# Residue replacements in an antibody Fv modelled against adenosylcobinamide kinase

Target, adenosylcobinamide kinase from Micrococcales: MSKVLVLGGVRSGKSRFAERLVSGFPSVTYVAPGPVPDPMVDPEWAARVAVHQRSRPRAWRTCETADVPGAVRDADQAVMVDCLGTWVSRVVDDAVAWEEPARARQAVVDAGERLSSALDVARYPVVMVSNEVGLGVVPDHPSGRLFRDLIGRLNAGIADCCDQVYLVLAGRVVDLGGRPRIDDIPVLSFSDYTVGRPPVD

Starting Fv, numbered sequentially along each chain: VH: QVQLQQPGAELVKPGASVKLSCKASGYRRGIKGMHWVKQRPGRGLEWIGRIIPNFDDLAYNEKFKSKATLTVDKPSSTAYMALSSLTSADSAVYYCARLGPSSEDGPSYWGQGTTLTVSS VL: QAVVTQESALTTSPGETVTLTCRSSTGAVTTGNYVNWVQEKPDHLFTGLIGGTSNRFPGVPARFSGSLIGDKAALTITGGQTEDEAIYFCALYVDGHWVFGGGTKLTVL

The two are predicted to dock like this:
Amino acid sequence: MSKVLVLGGVRSGKSRFAERLVSGFPSVTYVAPGPVPDPMVDPEWAARVAVHQRSRPRAWRTCETADVPGAVRDADQAVMVDCLGTWVSRVVDDAVAWEEPARARQAVVDAGERLSSALDVARYPVVMVSNEVGLGVVPDHPSGRLFRDLIGRLNAGIADCCDQVYLVLAGRVVDLGGRPRIDDIPVLSFSDYTVGRPPVD
Amino acid sequence: QVQLQQPGAELVKPGASVKLSCKASGYRRGIKGMHWVKQRPGRGLEWIGRIIPNFDDLAYNEKFKSKATLTVDKPSSTAYMALSSLTSADSAVYYCARLGPSSEDGPSYWGQGTTLTVSS
Amino acid sequence: QAVVTQESALTTSPGETVTLTCRSSTGAVTTGNYVNWVQEKPDHLFTGLIGGTSNRFPGVPARFSGSLIGDKAALTITGGQTEDEAIYFCALYVDGHWVFGGGTKLTVL
Repeated sequence: MSKVLVLGGVRSGKSRFAERLVSGFPSVTYVAPGPVPDPMVDPEWAARVAVHQRSRPRAWRTCETADVPGAVRDADQAVMVDCLGTWVSRVVDDAVAWEEPARARQAVVDAGERLSSALDVARYPVVMVSNEVGLGVVPDHPSGRLFRDLIGRLNAGIADCCDQVYLVLAGRVVDLGGRPRIDDIPVLSFSDYTVGRPPVD
Repeated sequence: QVQLQQPGAELVKPGASVKLSCKASGYRRGIKGMHWVKQRPGRGLEWIGRIIPNFDDLAYNEKFKSKATLTVDKPSSTAYMALSSLTSADSAVYYCARLGPSSEDGPSYWGQGTTLTVSS
Repeated sequence: QAVVTQESALTTSPGETVTLTCRSSTGAVTTGNYVNWVQEKPDHLFTGLIGGTSNRFPGVPARFSGSLIGDKAALTITGGQTEDEAIYFCALYVDGHWVFGGGTKLTVL
């Protein structure tokens, strides 16, 4: 079954593209790893979640959980995860590790490995939305830098488990499927740079 | 249906090194994370460490950090554990194991183990 | 540094219910320890039984159940059978590492 990763920045259209990818299925399980909305605790977050809920087809089932690997493995229909960024935050929060970068990394990598295993055994299509934040300004605080490092690592590892990887930029889609991975590109040869004239056939 | 194949036995001398192998098959998208466990009679099981190739990450039990080195050869889908400066305390059965599919699953799919004997 | 302690041996009879326990030196066992139970049968045959404290792996008989009882994790075999004679290990997830207990030898007479 198809496994798809959709990358993009804030307001790139990545969630709308992911919704389009799954729109042909009769119903979808929408996995929301972010905090459960509570207007008494965080009214701004609750309002944002409510807007998203109203925009989704009514036939879709919402699953609010930090256990993304379990939701993917046990799904009984196509899955859309929105998003891996909020999942990383929950994993680090639950490990109480924002002040302990090595422990946070272990928690996120272990969670990512479990998601990779769940993708291997998933019986239905899975579309995952994630943040591409490496092209933006480096945050000026430690937790922002940690998040950027962790999501970048997770995205690279999960991409290797997917049949398709897309980057949504400015409402356009770049298909990264079939592109060479880093290790597929030959290293530069010292001999290519030691001659004063270009090599000839 | 992941399968993990290990050699049945290795006999080595004290002071030598050995590289134990774990050949994985049945993966759809290449070899996944691999855990290693030591079993001595009457001493239960000791987790040695794990390597997660997709995330280029290693973790070791501190007890084994200077004894064991974990690697993976992705093209052959083979995980390796090198043990150095062998002593009789290193004589044990060594297992490779993979985690189960759920987020809270531990080592659940096990190789048959390699019996390492360190003897003069 | 965590030490996980299990009964060294237990004896039961076919049809009886037996409970194996798993204790941590660092405090009460919680769901955050991702309690796992594995069974070892002769010739080093290891089979996962329970993950996530109480979740049976596919194909594991319903007579096996996992739980937390007080400060300990427990594996309960309801209506044990002669083929359940084995060594049972619990494993706890602690700060990115797995810590195994010493194993309980279950004899079914």

All structures and outcomes here are computed predictions, and none is measured in the laboratory.

## Step 1

The variant with heavy K32->H, heavy F55->W and light W98->D is predicted to engage the target far less strongly than the starting design, which remains the current lead. In the lead, heavy K32 (CDR-H1) hydrogen-bonds to target S116 and forms a salt bridge with D120. Heavy F55 (CDR-H2) packs against target V109, G112, R153, L154, G157 and I158, all in helices, while light W98 (CDR-L3) only grazes target R114. The variant has no reliable pose, but the lost lysine charge and the bulkier ring at heavy 55 are plausible causes.

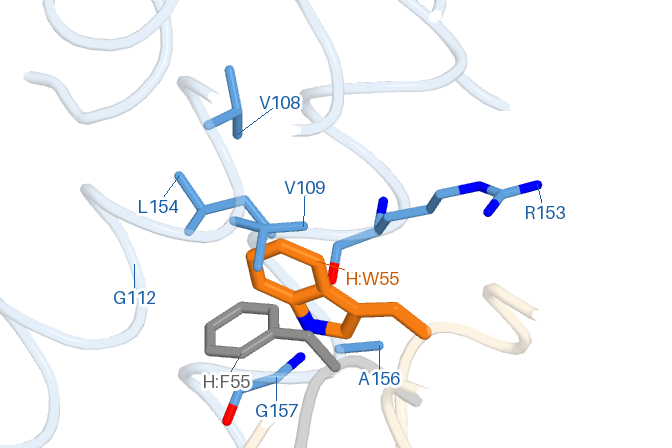
Heavy F55->W near target V109, G112, L154 and G157, with the old side chain gray, the new one orange and target residues blue. Throughout, dashed lines are the polar contacts of just the one model drawn; a bond that most other predictions lack is treated as absent in the text.

## Step 2

If heavy R29->F and K32->Q are introduced, binding is expected to weaken sharply, and both are discarded. Heavy R29 (CDR-H1) normally forms a salt bridge with target D163 and hydrogen-bonds to the backbone of C161. The variant cannot be placed with confidence. Together the replacements remove the positive charges facing target D120 and D163, which may explain the loss.

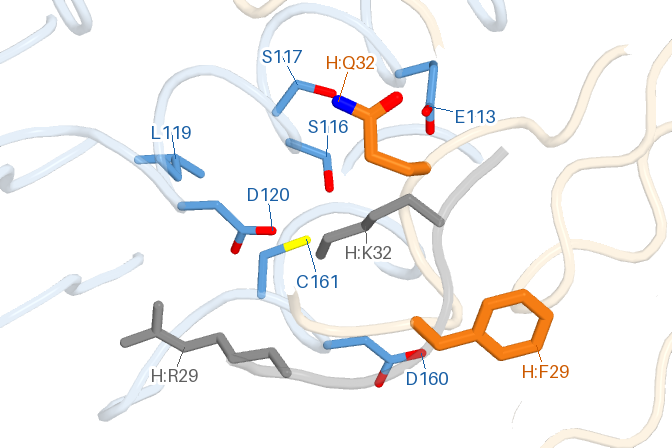
Heavy K32->Q and R29->F laid onto the earlier design's pose, near target S116, D120 and C161.

## Step 3

If heavy P101->L and E104->V are made in CDR-H3, binding is likely to be better, and this variant becomes the current lead. Heavy P101 packs on target R73, whereas the leucine lies against D110. Heavy E104 only skims target R114, whereas the valine packs on P69, R73 and R114. Nonpolar side chains may suit this surface because proline and the aliphatic stems of arginines offer hydrocarbon to pack against. The gain belongs to the pair, and comes despite heavy S103 losing its hydrogen bond to target D67.

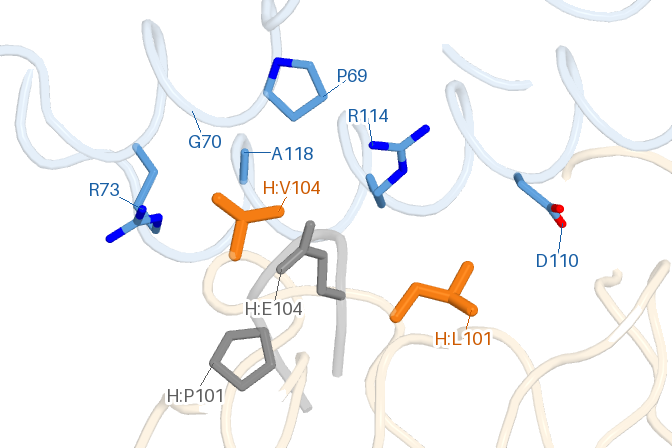
Heavy P101->L and E104->V near target P69, R73, D110 and R114, with the old binder laid onto the new pose.

## Step 4

The variant with heavy G33->F, heavy F55->Y and light Y93->R shows greatly reduced predicted binding and is set aside. In the current lead, the backbone of heavy G33 (CDR-H1) hydrogen-bonds to target E113, and light Y93 (CDR-L3) hydrogen-bonds to target D110. No dependable pose emerges. A ring in place of glycine could obstruct the close backbone approach, and a hydroxyl at heavy 55 could be costly to bury beside target L154 and I158.

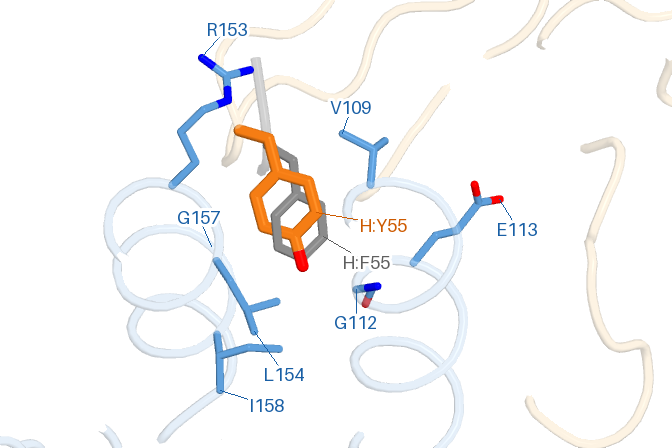
Heavy F55->Y among target V109, G112, L154, G157 and I158.

## Step 5

Heavy Y27->H with F55->E is predicted to reduce affinity severely, so the current lead stands. Heavy Y27 (CDR-H1) makes only marginal contact with target D120, while heavy F55 is extensively packed. The variant's position is uncertain, but the glutamate is the likelier cause, since it offers a charge to a largely nonpolar patch that otherwise holds a ring.

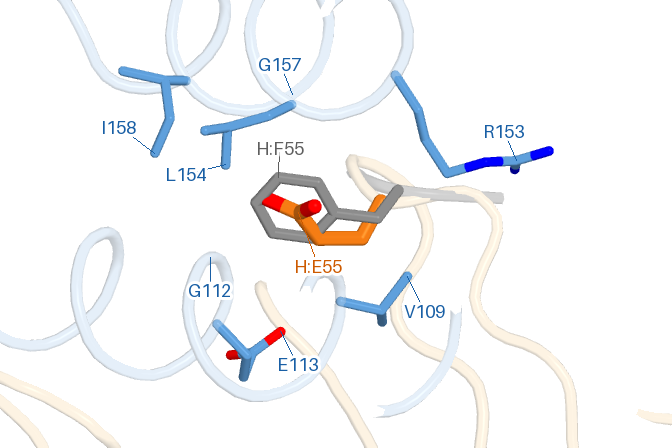
Heavy F55->E laid onto the earlier design's pose, among target V109, L154 and I158.

## Step 6

For the variant with heavy R29->H and light Y93->F, the computed affinity declines steeply, and neither is kept. In the current lead, heavy R29 reaches target D163 and the backbones of M1 and C161; histidine merely brushes this region. Light F93 packs on target Q106 but lacks the hydroxyl to hydrogen-bond to D110. The salt bridge from heavy R50 (CDR-H2) to target D110 also disappears, so polar contacts are lost at separate parts of the interface.

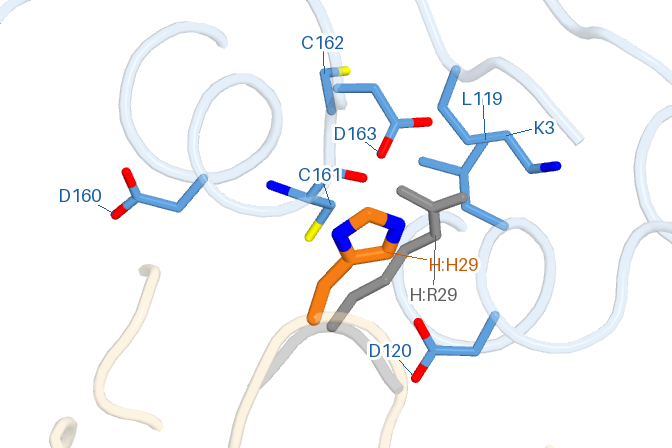
Heavy R29->H near target K3, D120, C161 and D163.

## Step 7

The variant with heavy R29->H and G100->L is predicted to engage the target about as strongly as the current lead, which is retained. Heavy H29 now packs on target C161, and heavy L100 (CDR-H3) grazes target S117, where glycine has no lasting contact. Heavy R50 again loses target D110, while framework residue heavy K74 gains a salt bridge with target D183. Since the histidine is tolerated here, light Y93->F is the likelier source of the loss in step 6, although heavy L100 may be compensating.

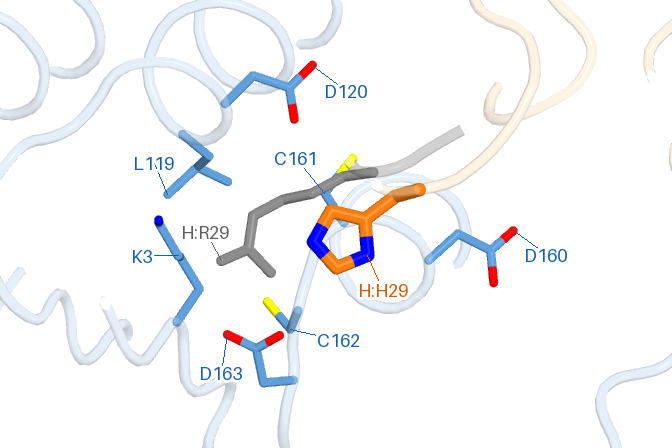
Heavy R29->H beside target C161, C162 and D163.

## Step 8

If heavy I52->L, D56->G and S103->D are introduced, binding is expected to improve, and all three are carried into the current lead. In CDR-H2, heavy L52 packs on target V109 and E113, which isoleucine only skims at this stage. Heavy G56 gives up the backbone hydrogen bonds that D56 makes to target R105 and R153. In CDR-H3, heavy D103 turns a glancing contact with target R73 into a salt bridge. Closer packing and the new charge pair probably outweigh the lost bonds, but their contributions cannot be separated.

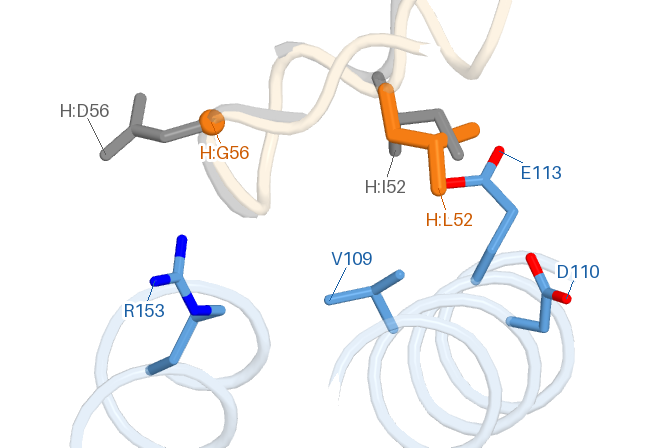
Heavy I52->L and D56->G near target V109, E113 and R153.

## Step 9

If heavy N54->D, heavy D105->G and light Y93->I are made, binding is likely to be much poorer, and the current lead is unchanged. Heavy N54 (CDR-H2) lightly touches target G157 and D160, and heavy D105 (CDR-H3) is in loose contact with target E113, R114 and S117. The variant yields no trustworthy pose. Aspartate at heavy 54 might be repelled by target D160, and isoleucine at light 93 cannot supply the hydrogen bond to target D110.

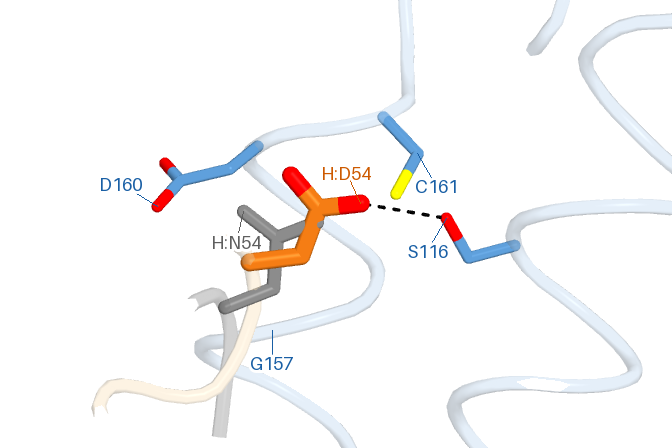
Heavy N54->D near target S116, G157, D160 and C161.

## Step 10

The variant with heavy R29->K, heavy L101->F and light G96->A shows reduced predicted binding and is not adopted. Heavy K29 keeps the salt bridge to target D163, but loses arginine's bridge to D120 and its bonds to the backbones of M1 and C161. Heavy F101 adds packing on target R114, and light A96 (CDR-L3) settles against target Q106, yet heavy F55 loses its backbone hydrogen bond to target R153. The lost bonds may outweigh the added packing, though step 7 cautions against blaming heavy 29 alone.

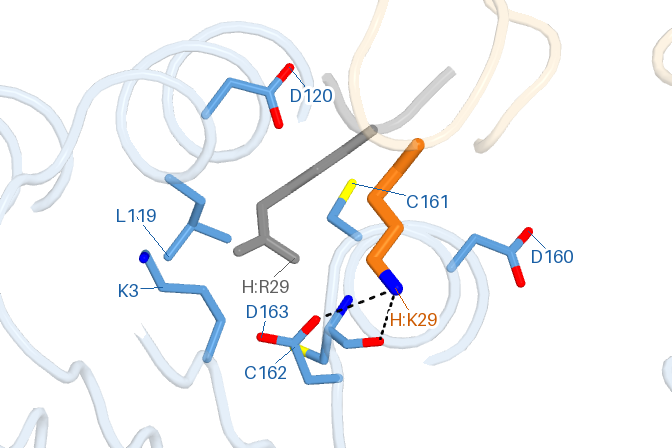
Heavy R29->K near target K3, D120, C161 and D163.

## Step 11

Heavy K32->R with L99->I is predicted to reduce affinity relative to the current lead, and both are dropped. Heavy R32 preserves the salt bridge with target D120 but not the hydrogen bond to S116, and nearby heavy R29 loses its bond to the backbone of target M1. Neither leucine nor isoleucine at heavy 99 (CDR-H3) has a persistent target contact. This suggests that lysine's compact tip matters as well as its charge, although an indirect effect of heavy 99 is possible.

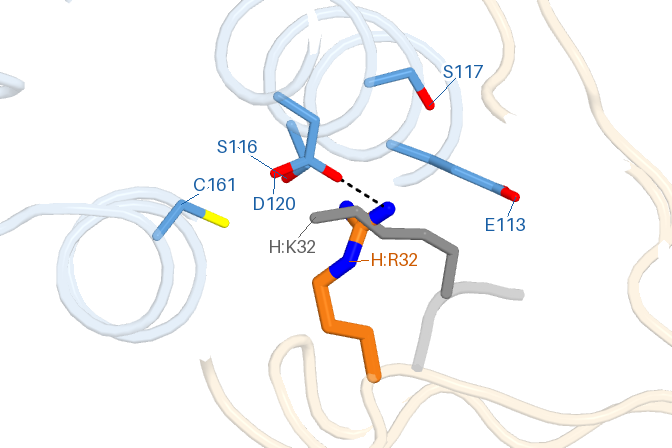
Heavy K32->R near target E113, S116, S117 and D120.

## Step 12

For the variant with heavy K32->H, R50->H and S102->Q, the computed affinity falls markedly, and the current lead stays. Heavy H32 rests on target S116 without the hydrogen bond or the bridge to D120, and heavy H50 no longer reaches target D110. Heavy Q102 (CDR-H3) packs on target R114 where serine hydrogen-bonds to it, and the bridge between heavy D103 and target R73 is also lost. Histidine, shorter and mostly neutral, seems a poor substitute for basic residues facing these aspartates.

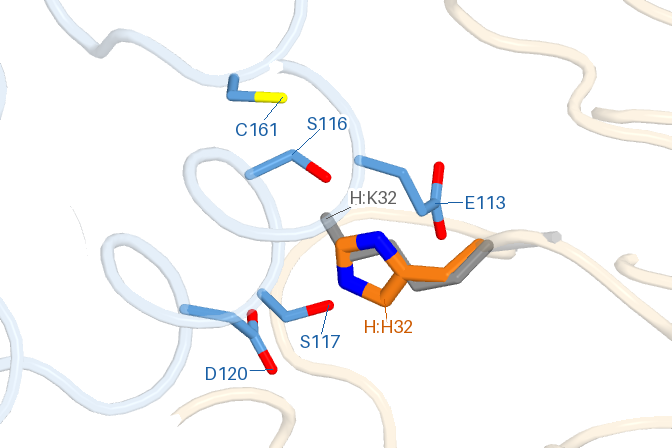
Heavy K32->H near target S116, S117 and D120.

## Step 13

The variant with heavy R28->K, R29->H and K32->R, all in CDR-H1, is predicted to engage the target less strongly than the current lead and is not taken forward. Heavy K28 lacks arginine's hydrogen bond to the backbone of target D120, and heavy H29 only packs on target C161. As in step 11, heavy R32 keeps target D120 but loses S116. The backbone bond from heavy G33 to target E113 also goes, suggesting that the loop sits less snugly.

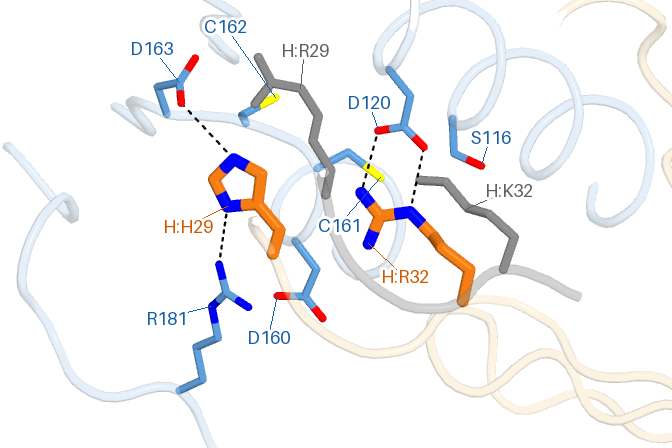
Heavy R29->H and K32->R near target S116, D120, C161 and D163.

## Step 14

If heavy N54->Y, D103->Q and V104->Y are introduced, binding is expected to weaken substantially, so the current lead is kept. Heavy Y54 packs on target D160, while neutral heavy Q103 forfeits the salt bridge with target R73. Heavy Y104 lies against target R73 and V121 instead of valine's P69, R73 and A118. The missing charge pair and the altered packing may both contribute.

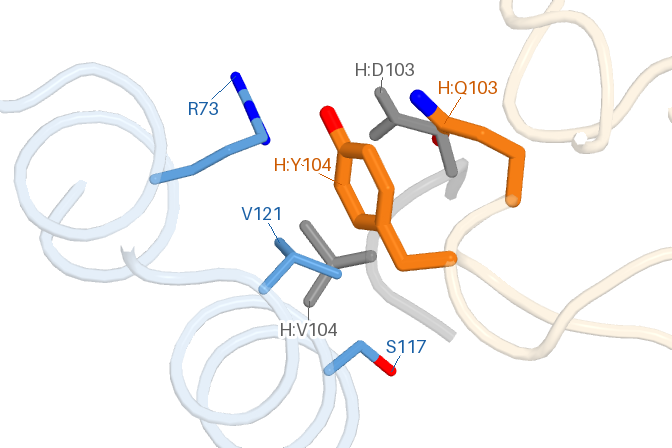
Heavy V104->Y and D103->Q near target R73, S117 and V121, with the old binder laid onto the new pose.

## The resulting design

The best design comes from step 8 and carries heavy I52->L, D56->G, P101->L, S103->D and E104->V. It is predicted to bind far better than the starting Fv, with a confidently modelled interface.

Final sequence: VH: QVQLQQPGAELVKPGASVKLSCKASGYRRGIKGMHWVKQRPGRGLEWIGRILPNFGDLAYNEKFKSKATLTVDKPSSTAYMALSSLTSADSAVYYCARLGLSDVDGPSYWGQGTTLTVSS VL: QAVVTQESALTTSPGETVTLTCRSSTGAVTTGNYVNWVQEKPDHLFTGLIGGTSNRFPGVPARFSGSLIGDKAALTITGGQTEDEAIYFCALYVDGHWVFGGGTKLTVL

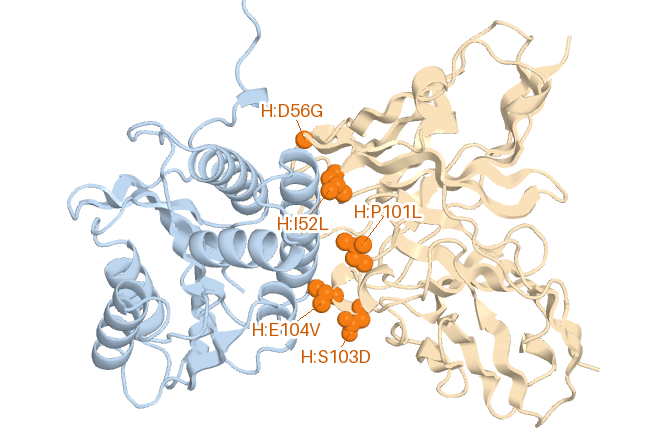
The whole final complex, with the target pale blue, the binder pale orange and side chains that differ from the start as orange spheres.

## What the predictions favor

The predictions favor phenylalanine at heavy 55 on the helical patch around target V109, L154 and I158, with leucine at heavy 52 against target V109 and E113. In CDR-H3 they favor aliphatic residues at heavy 101 and 104, and aspartate at heavy 103 opposite target R73.

The target's acidic residues are best met by lysine at heavy 32 for D120, arginine at heavy 50 and tyrosine at light 93 for D110, and arginine at heavy 29 for D163, although histidine is tolerated there in one combination. Heavy G33 keeps its backbone close to target E113.

Every variant that replaces heavy K32, heavy N54, heavy F55 or light Y93 has weaker predicted binding, so such changes are best avoided, as is trading salt bridges or hydrogen bonds for extra bulk. Because replacements are always tested in groups, these preferences for single positions remain inferences.